# Side-chain changes in a minibinder modelled against GreA

Target, the bacterial transcription elongation factor GreA: MEKILLTRAGYEKLIRELEFLSQVERPQVVRDILEAAQEGRVEKNPDFQSALVQRRQLERRIRQLQQTLANAEVLVGSNLSADKVRFNARVRVVNLNTGQEREYKMVGPLEADAAAGHLSLASPLGKALLGRAVGDRLQVQTPRGMRLYQVLEIHREPV

Starting binder, 79 residues: LDEARVFYSKEDESGRAIFAVLFILLFGRFKARVYYVQKHPDGTLEPLKPKSLTSKNLEKLFEEANKVIEEYEEIMAKQ

Predicted starting complex, target first:
């Protein structure tokens, strides 16, 4: 069987879903079947047949969750050091033109905040940084000219 | 569209939770069931307010399910 990679949060979500389906929905579906059976001729009763379909779907889903969890490999926590710049990473860079160092948190366009050091992935610098490794040098065209940067450190934070 | 899919879940610190599940039934019907649930210290879940909804229109079904979810969220917030 193939291993299935999950985050910790994803693993916990699947556990909660399995608990709910097993402890709450399954007894209710059994009750639905019994109630529909009390209405008489069950083999041609549409409500009874629908309850059986519902039971079948539920059991299939429970088996899928059990198999997924049994084959799961949970990714271990946050890493203070990462190999490449990604969304939500903290990156320290140096401007090779000035020698000035800055630290940025890589965020989406709506979360950008220059005063807080939150750099949009859609910005020229953000686009240039995405996918870079420590030591990489990059050129960024700005309205004031070409800027040269070098990546000094990358830290990945959990989301 | 997945069968027996939990499409909403929310739990508070007191162990109360809301779950919603979707089924695909015969004759083009969809069914949603929304639960208000109490989680006990031993980890067992006790359903308190199940509500079943059926429709041939999936968008309408989700609209009605969301109304029930909002009602349960209001009840949860009042505690």
């Amino acid at each position: 069987m193939e291993k299935i990679l999950l985050t910790r949060a994803g693993y916990e979500k699947l556990i909660r879903e399995l608990e709910f389906l097993s402890q709450v929905e399954r007894p209710q579906v059994v009750r639905d079947i019994l109630e529909a059976a009390q209405e008489g001729r069950v083999e041609k009763n549409p409500d009874f047949q629908s309850a059986l379909v519902q039971r079948r779907q539920l059991e299939r889903r429970i088996r899928q969750l059990q198999q997924t969890l049994a084959n799961a490999e949970v990714l271990v926590g946050s890493n203070l050091s990462a190999d490449k710049v990604r969304f939500n990473a903290r990156v320290r860079v140096v401007n090779l033109n000035t020698g000035q160092e800055r630290e940025y948190k890589m965020v989406g366009p709506l979360e950008a905040d220059a005063a807080a050091g939150h750099l949009s992935l859609a910005s020229p610098l953000g686009k240039a940084l995405l996918g870079r490794a420590v030591g990489d040098r990059l050129q960024v065209q700005t309205p004031r000219g070409m800027r040269l940067y070098q990546v000094l450190e990358i830290h990945r934070e959990p989301v | 569209l997945d069968e027996a899919r939990v499409f909403y879940s929310k739990e508070d610190e007191s162990g109360r939770a809301i779950f919603a599940v979707l089924f695909i039934l015969l004759f083009g019907r969809f069914k949603a069931r929304v639960y208000y649930v109490q989680k006990h210290p031993d980890g067992t879940l006790e359903p308190l307010k199940p509500k079943s909804l059926t429709s041939k229109n999936l968008e309408k079904l989700f609209e009605e399910a969301n109304k029930v979810i909002e009602e349960y969220e209001e009840i949860m917030a009042k505690q």

The binder initially lays its strands across GreA's helices, where a hydrophobic patch of Phe20, Leu21 and Val24 lies beside acidic Glu25 and Asp32. Its N-terminal loop reaches target Gln57, Arg60 and Arg61. Nothing here is measured in a laboratory: both the structures and the effect of each change come from prediction. Each candidate mutates the parent sequence, meaning the best binder so far, and is compared with it.

## Candidate 1

With Arg29→Gln and Lys31→Gly in strand 3, the modelled interface deteriorates sharply. In the parent sequence, Arg29 hydrogen-bonds to target Ser50, while Lys31 engages target Asp32 and Gln54. Glycine offers no replacement and generally destabilizes strands, which may explain why no reliable placement emerges.

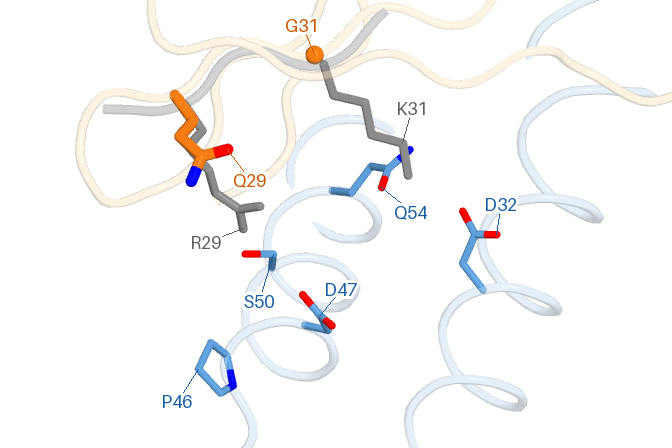
Arg29→Gln and Lys31→Gly near target Asp32, Ser50 and Gln54, with old side chains gray, new ones orange and target residues blue. Only one of the repeated predictions is pictured each time, with dashes for its possible hydrogen bonds; the text goes by what most predictions agree on, which may be fewer bonds.

## Candidate 2

Ala4→Leu in the N-terminal loop and Arg33→Gln in strand 3 also cause severe deterioration, leaving the pose uncertain. Leucine may crowd target Gln57 and Arg61, where alanine fits, and neutral glutamine cannot reproduce arginine's salt bridges to target Glu25 and Asp32.

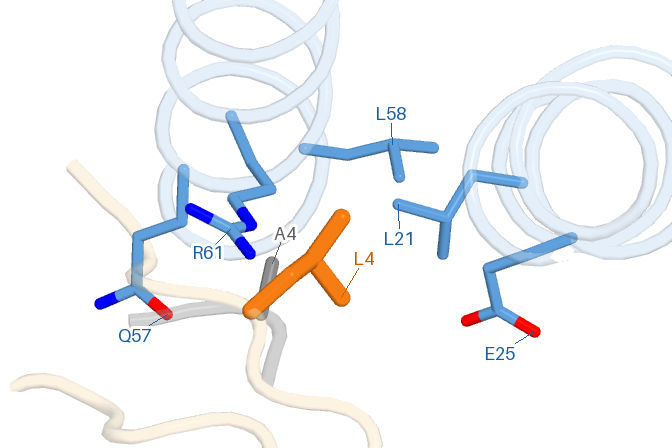
Ala4→Leu beside target Gln57, Leu58 and Arg61.

## Candidate 3

Phe23→Tyr and Leu26→Tyr, both in strand 2, improve the modelled interface. Tyr23 keeps phenylalanine's packing against target Glu25 and Gln54, adds Gln57, and hydrogen-bonds to Glu25, as suits a hydroxyl-bearing ring on a polar surface. Tyr26 inherits leucine's contact with target Val53. The pose also shifts, so credit cannot be divided. Both mutations enter the parent sequence.

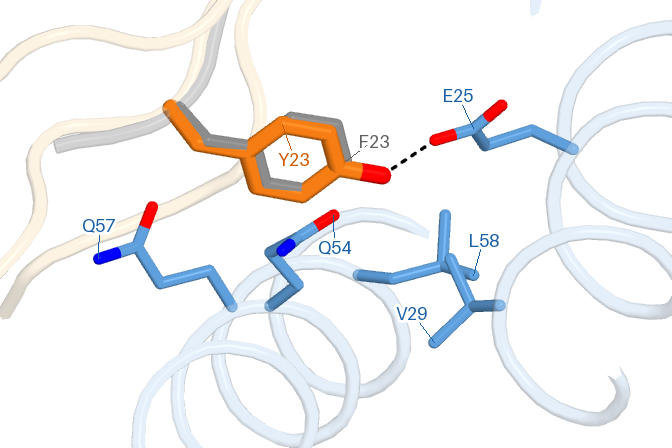
Phe23→Tyr among target Glu25, Gln54 and Gln57.

## Candidate 4

Leu1→Thr at the N-terminus, paired with Ala17→Glu in strand 2, makes the modelled interface much worse. Leu1 only grazes GreA, whereas Thr1 meets target Tyr11 and Ala72 in a shifted pose, and binder Asp2, Glu3 and Arg5 lose polar contacts. Position 17 has no persistent partner either way, so any effect there is probably indirect.

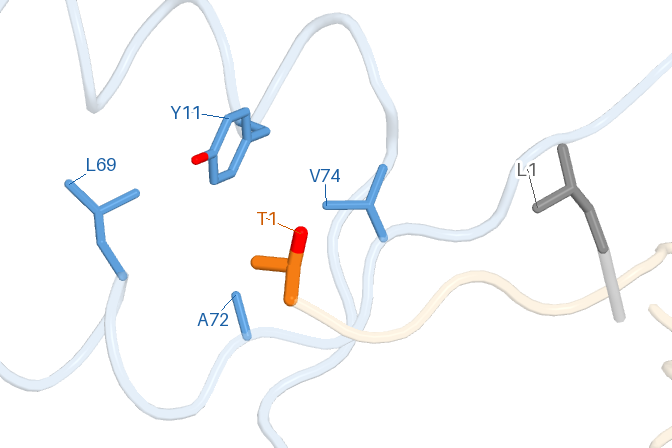
Leu1→Thr near target Tyr11 and Ala72.

## Candidate 5

After Glu11→Pro in strand 1 and Ile24→Arg in strand 2, the modelled interface improves. Pro11 rests against target Arg16, which glutamate only brushes. Arg24 retains the backbone hydrogen bond to target Gln57 and reaches a target loop, bonding to the backbone of Asn97 and Thr98 and lying against Thr98 and Gly99. Arginine's length and hydrogen-bond donors plausibly suit that loop, though neither mutation is tested alone. The pose shifts, and both join the parent sequence.

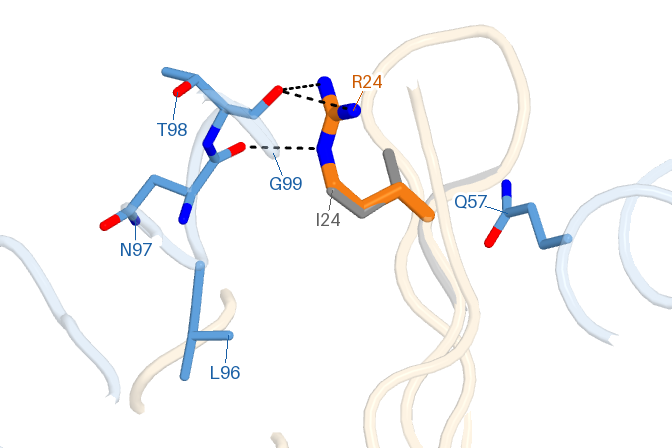
Ile24→Arg with target Gln57 and the Leu96–Gly99 loop.

## Candidate 6

The modelled interface deteriorates with Asp2→Ala in the N-terminal loop and Glu59→His in the helix. Alanine keeps little of aspartate's packing against target Gln57, and histidine drops a marginal contact with target Met146. Binder Arg5 also leaves target Val94 and Leu96, suggesting a loosened N-terminal segment.

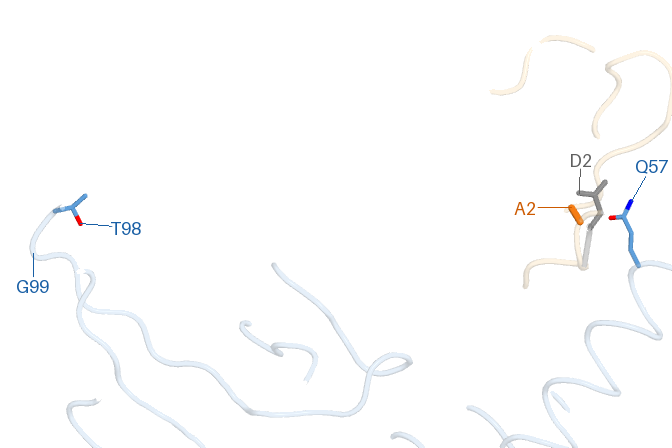
Asp2→Ala near target Gln57, Thr98 and Gly99.

## Candidate 7

Ala4→Ser in the loop and Phe7→Ala in strand 1 bring a large deterioration. Ala4's backbone hydrogen bond to target Gln57 disappears, as does Phe7's packing against target Arg137, which a methyl group probably cannot reach. Binder Asp2 and Glu3 lose contacts too.

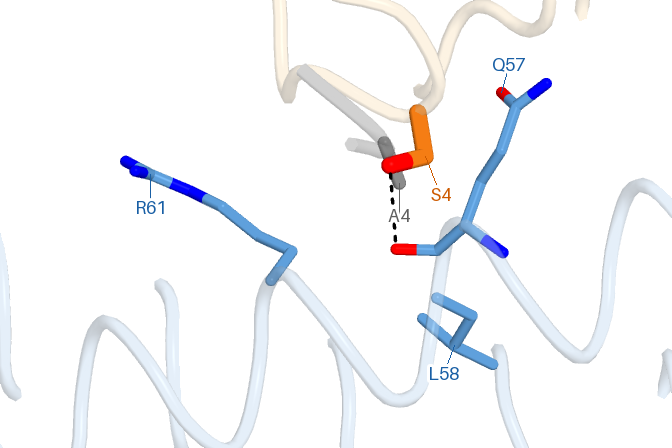
Ala4→Ser beside target Gln57 and Arg61.

## Candidate 8

Combining Glu3→Asp in the loop with Tyr23→Arg in strand 2 leaves the modelled interface far poorer. The shorter Asp3 trades a salt bridge with target Arg61 for one with Arg60. Arg23 pairs with target Glu25 but gives up tyrosine's packing against Glu25 and Gln57. The pose shifts and Ala4's backbone bond breaks, losses that the new salt bridges apparently cannot offset.

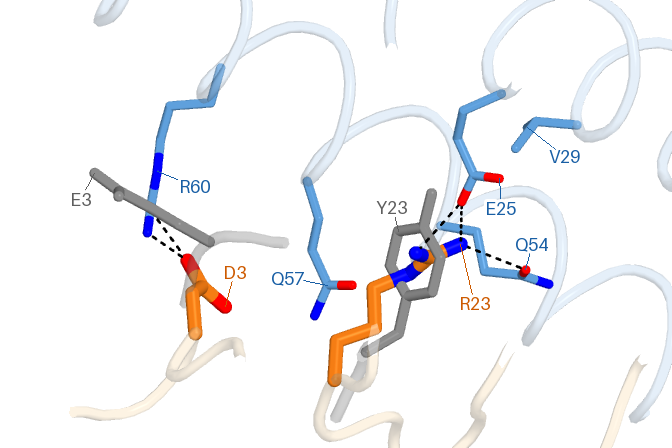
Glu3→Asp and Tyr23→Arg with target Glu25, Gln54, Gln57 and Arg60.

## Candidate 9

Two loop mutations, Asp2→Gln and Glu3→Lys, worsen the modelled interface. Locally they look favorable: Gln2 adds a hydrogen bond to target Thr98's backbone, and Lys3 forms a salt bridge with target Glu101, previously a like-charged neighbor. However, the Arg61 salt bridge goes, as do binder Arg24's bonds to target Asn97 and Thr98 and binder Val6's to target Gln150. These losses may outweigh the gains.

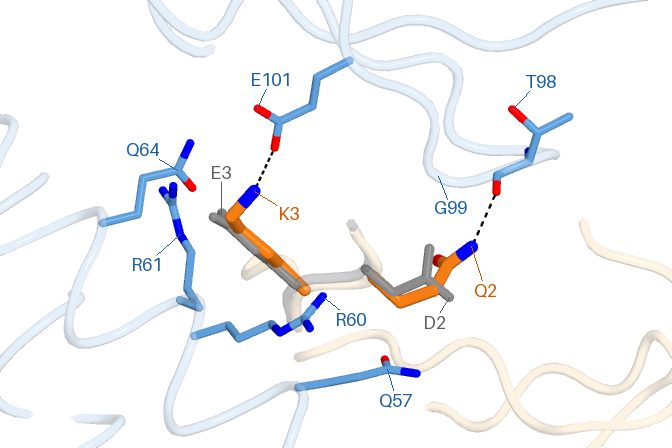
Asp2→Gln and Glu3→Lys near target Arg61, Thr98 and Glu101.

## Candidate 10

Glu3→Gln in the loop and Arg29→Gln in strand 3 leave the modelled interface essentially unchanged. Gln3 still lies against target Arg60 and Arg61, and losing the Arg61 salt bridge may be balanced by relieving repulsion from target Glu101. Position 29 has no lasting contact in this pose with either residue. The parent sequence stays.

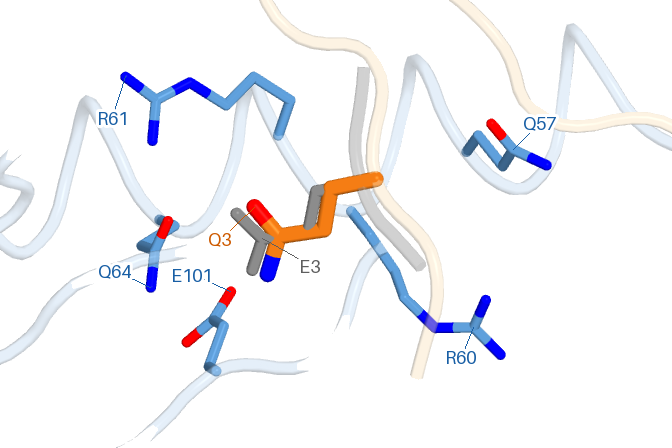
Glu3→Gln among target Arg60, Arg61 and Glu101.

## Candidate 11

Again there is little change when Glu3→Gln accompanies Phe30→Met in strand 3. Gln3 behaves as before, while methionine exchanges phenylalanine's packing against target Asn97 for a faint touch on Leu96. That ring seems dispensable here, but neither mutation is kept.

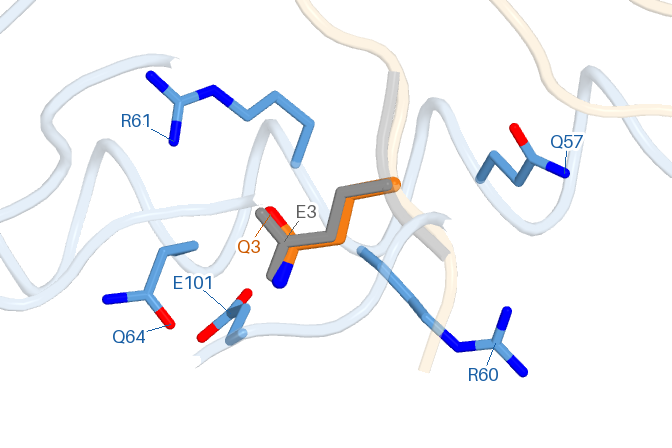
Glu3→Gln beside target Gln57, Arg60 and Arg61.

## Candidate 12

With Ala4→Gly in the loop and Phe19→Met in strand 2, the modelled interface deteriorates greatly. Gly4 loses the backbone bond to target Gln57, perhaps through added flexibility, and binder Glu3 loses its salt bridge. Met19 keeps the ring's contact with target Phe20 but not with Arg16.

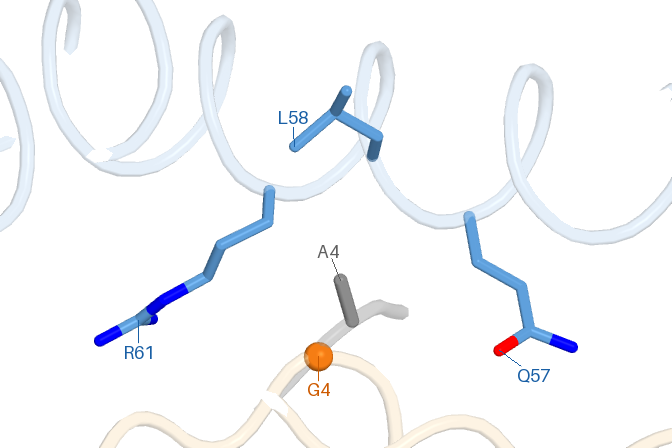
Ala4→Gly near target Gln57, Leu58 and Arg61.

## Candidate 13

A steep deterioration follows Val6→Asn in strand 1 and Tyr35→Asp in strand 3, and no dependable pose remains. In the parent sequence, Val6 covers target Glu17, Phe20 and Leu21, while Tyr35 covers target Phe20 and Val24 and hydrogen-bonds to Glu25. Small polar replacements probably suit this hydrophobic patch poorly.

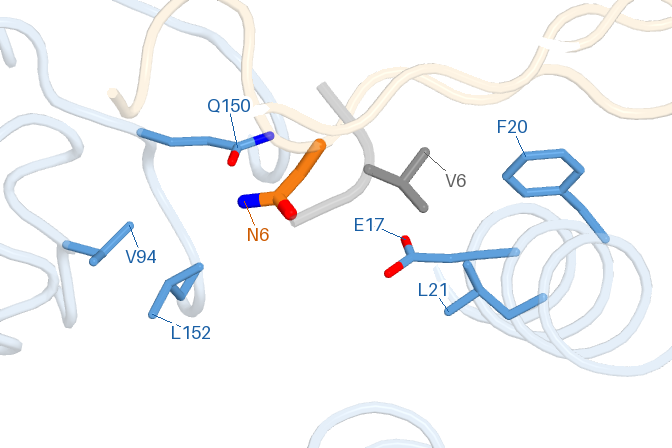
Val6→Asn against target Glu17, Phe20 and Leu21.

## Candidate 14

Glu3→Met in the loop, together with Tyr35→Asp, also degrades the modelled interface heavily. In a shifted pose, Met3 leaves target Arg60 and Arg61 for Gln57. Asp35 still touches target Phe20 and bonds to Gln28, but loses Val24 and sets a negative charge beside Glu25, where repulsion likely replaces tyrosine's hydrogen bond.

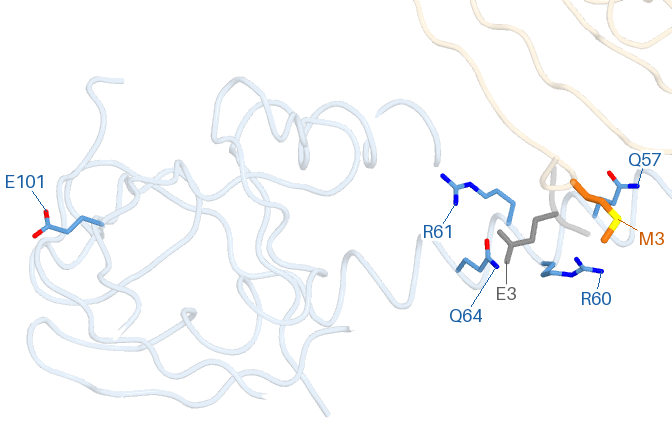
Glu3→Met near target Gln57, Arg60 and Arg61.

## Candidate 15

The modelled interface worsens with Arg5→Phe in strand 1 and Val21→Thr in strand 2. Phenylalanine keeps neither arginine's salt bridge to target Glu101 nor its packing against Val94, Leu96 and Leu152. Thr21 stays on target Phe20 and turns valine's packing against Glu25 into a hydrogen bond, apparently insufficient compensation.

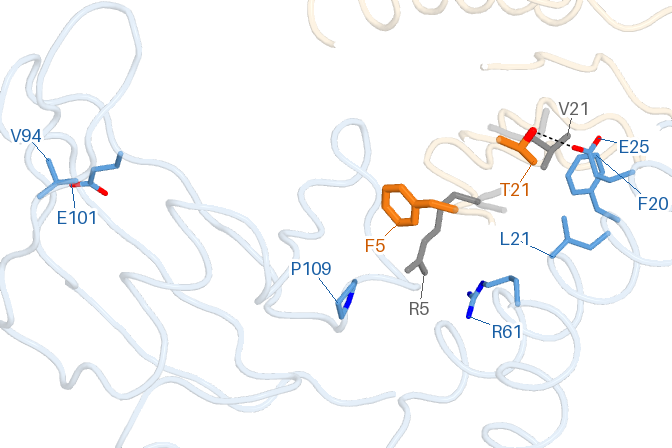
Arg5→Phe and Val21→Thr with target Phe20, Glu25, Val94 and Glu101.

## Candidate 16

Enlarging two strand 2 residues, Val21→Leu and Leu22→Phe, makes the modelled interface deteriorate. Binder Leu21 adds target Leu21 to valine's contacts, but Phe22 loses leucine's hold on target Leu96, and binder Glu3's salt bridge breaks. The extra bulk may disturb the fit.

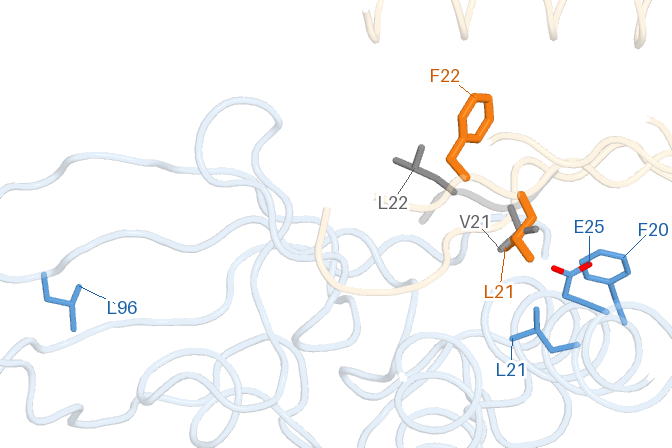
Val21→Leu and Leu22→Phe near target Phe20, Leu21, Glu25 and Leu96.

## Candidate 17

Pro11→Asp in strand 1 and Lys39→Tyr in strand 3 produce a major deterioration, with no trustworthy placement. They remove the proline resting on target Arg16 and the lysine paired with target Glu19. Aspartate could in principle pair with Arg16, so contacts alone hardly explain the severity.

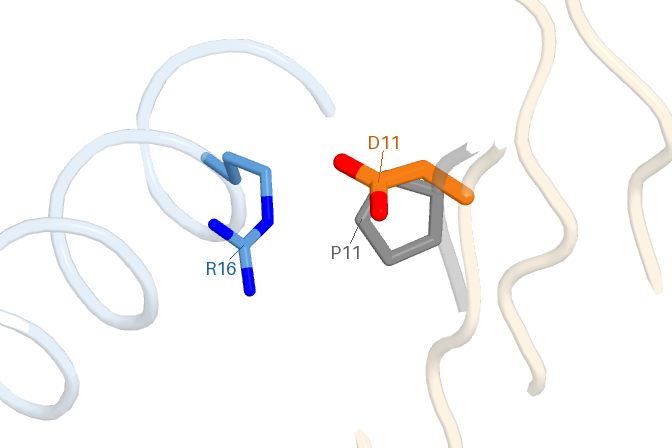
Pro11→Asp beside target Arg16.

## Candidate 18

With Leu25→Trp in strand 2 and Tyr35→Leu in strand 3, the modelled interface deteriorates drastically and the pose is unresolved. Tryptophan may be too large where Leu25 meets target Val53. Leu35 remains hydrophobic but lacks tyrosine's ring and the hydroxyl that can bond to target Glu25.

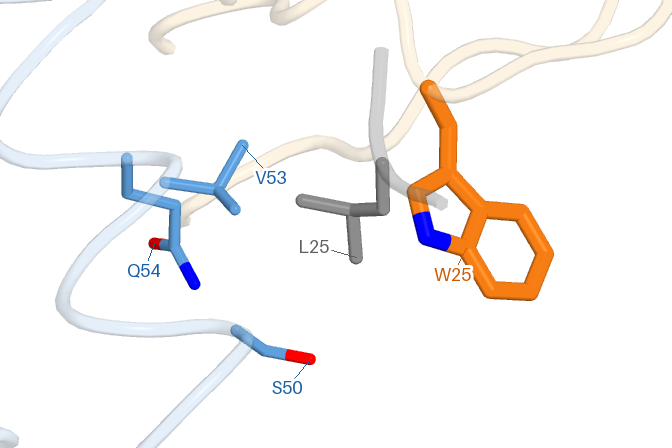
Leu25→Trp near target Ser50, Val53 and Gln54.

## The best design and what GreA favors

Candidate 5 is the best overall. It carries Glu11→Pro, Phe23→Tyr, Ile24→Arg and Leu26→Tyr, and its confidently modelled interface is far better than the starting one.

Final binder: LDEARVFYSKPDESGRAIFAVLYRLYFGRFKARVYYVQKHPDGTLEPLKPKSLTSKNLEKLFEEANKVIEEYEEIMAKQ

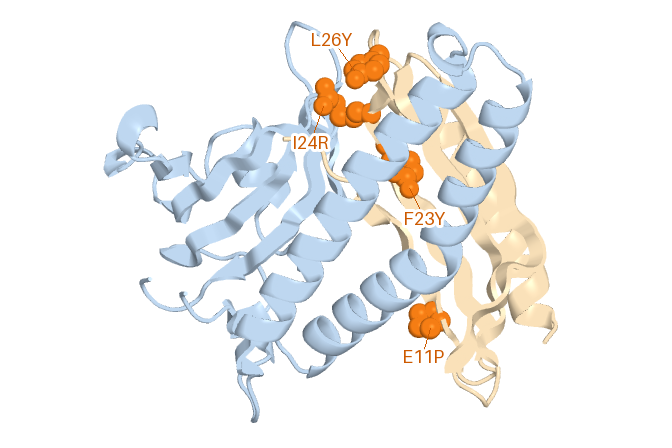
The final complex, with GreA pale blue, the binder pale orange and side chains differing from the start as orange spheres.

Because mutations come in pairs, single-position preferences are inferences. The predictions favor hydrophobic cover for the target's Phe20 patch, supplied by binder Val6, Phe19, Val21, Tyr35 and Leu45. They favor tyrosines at binder positions 23 and 35, which combine packing with hydrogen bonds to target Glu25, and positive charges at 33 and 39 facing target Glu25, Asp32 and Glu19.

Beyond the helices, the favored design uses Arg24 to reach the backbone of target Asn97 and Thr98, Arg5 to span target Val94, Leu96 and Glu101, and Leu22 to meet target Leu96. Near target Gln57, it keeps binder Ala4 and its backbone hydrogen bond, while position 3 accepts glutamate or glutamine.

The predictions argue against replacing binder Ala4 or Tyr35, placing an acid beside target Glu25, adding bulk at binder positions 22 and 25, or gaining an isolated salt bridge at the cost of surrounding packing and backbone bonds.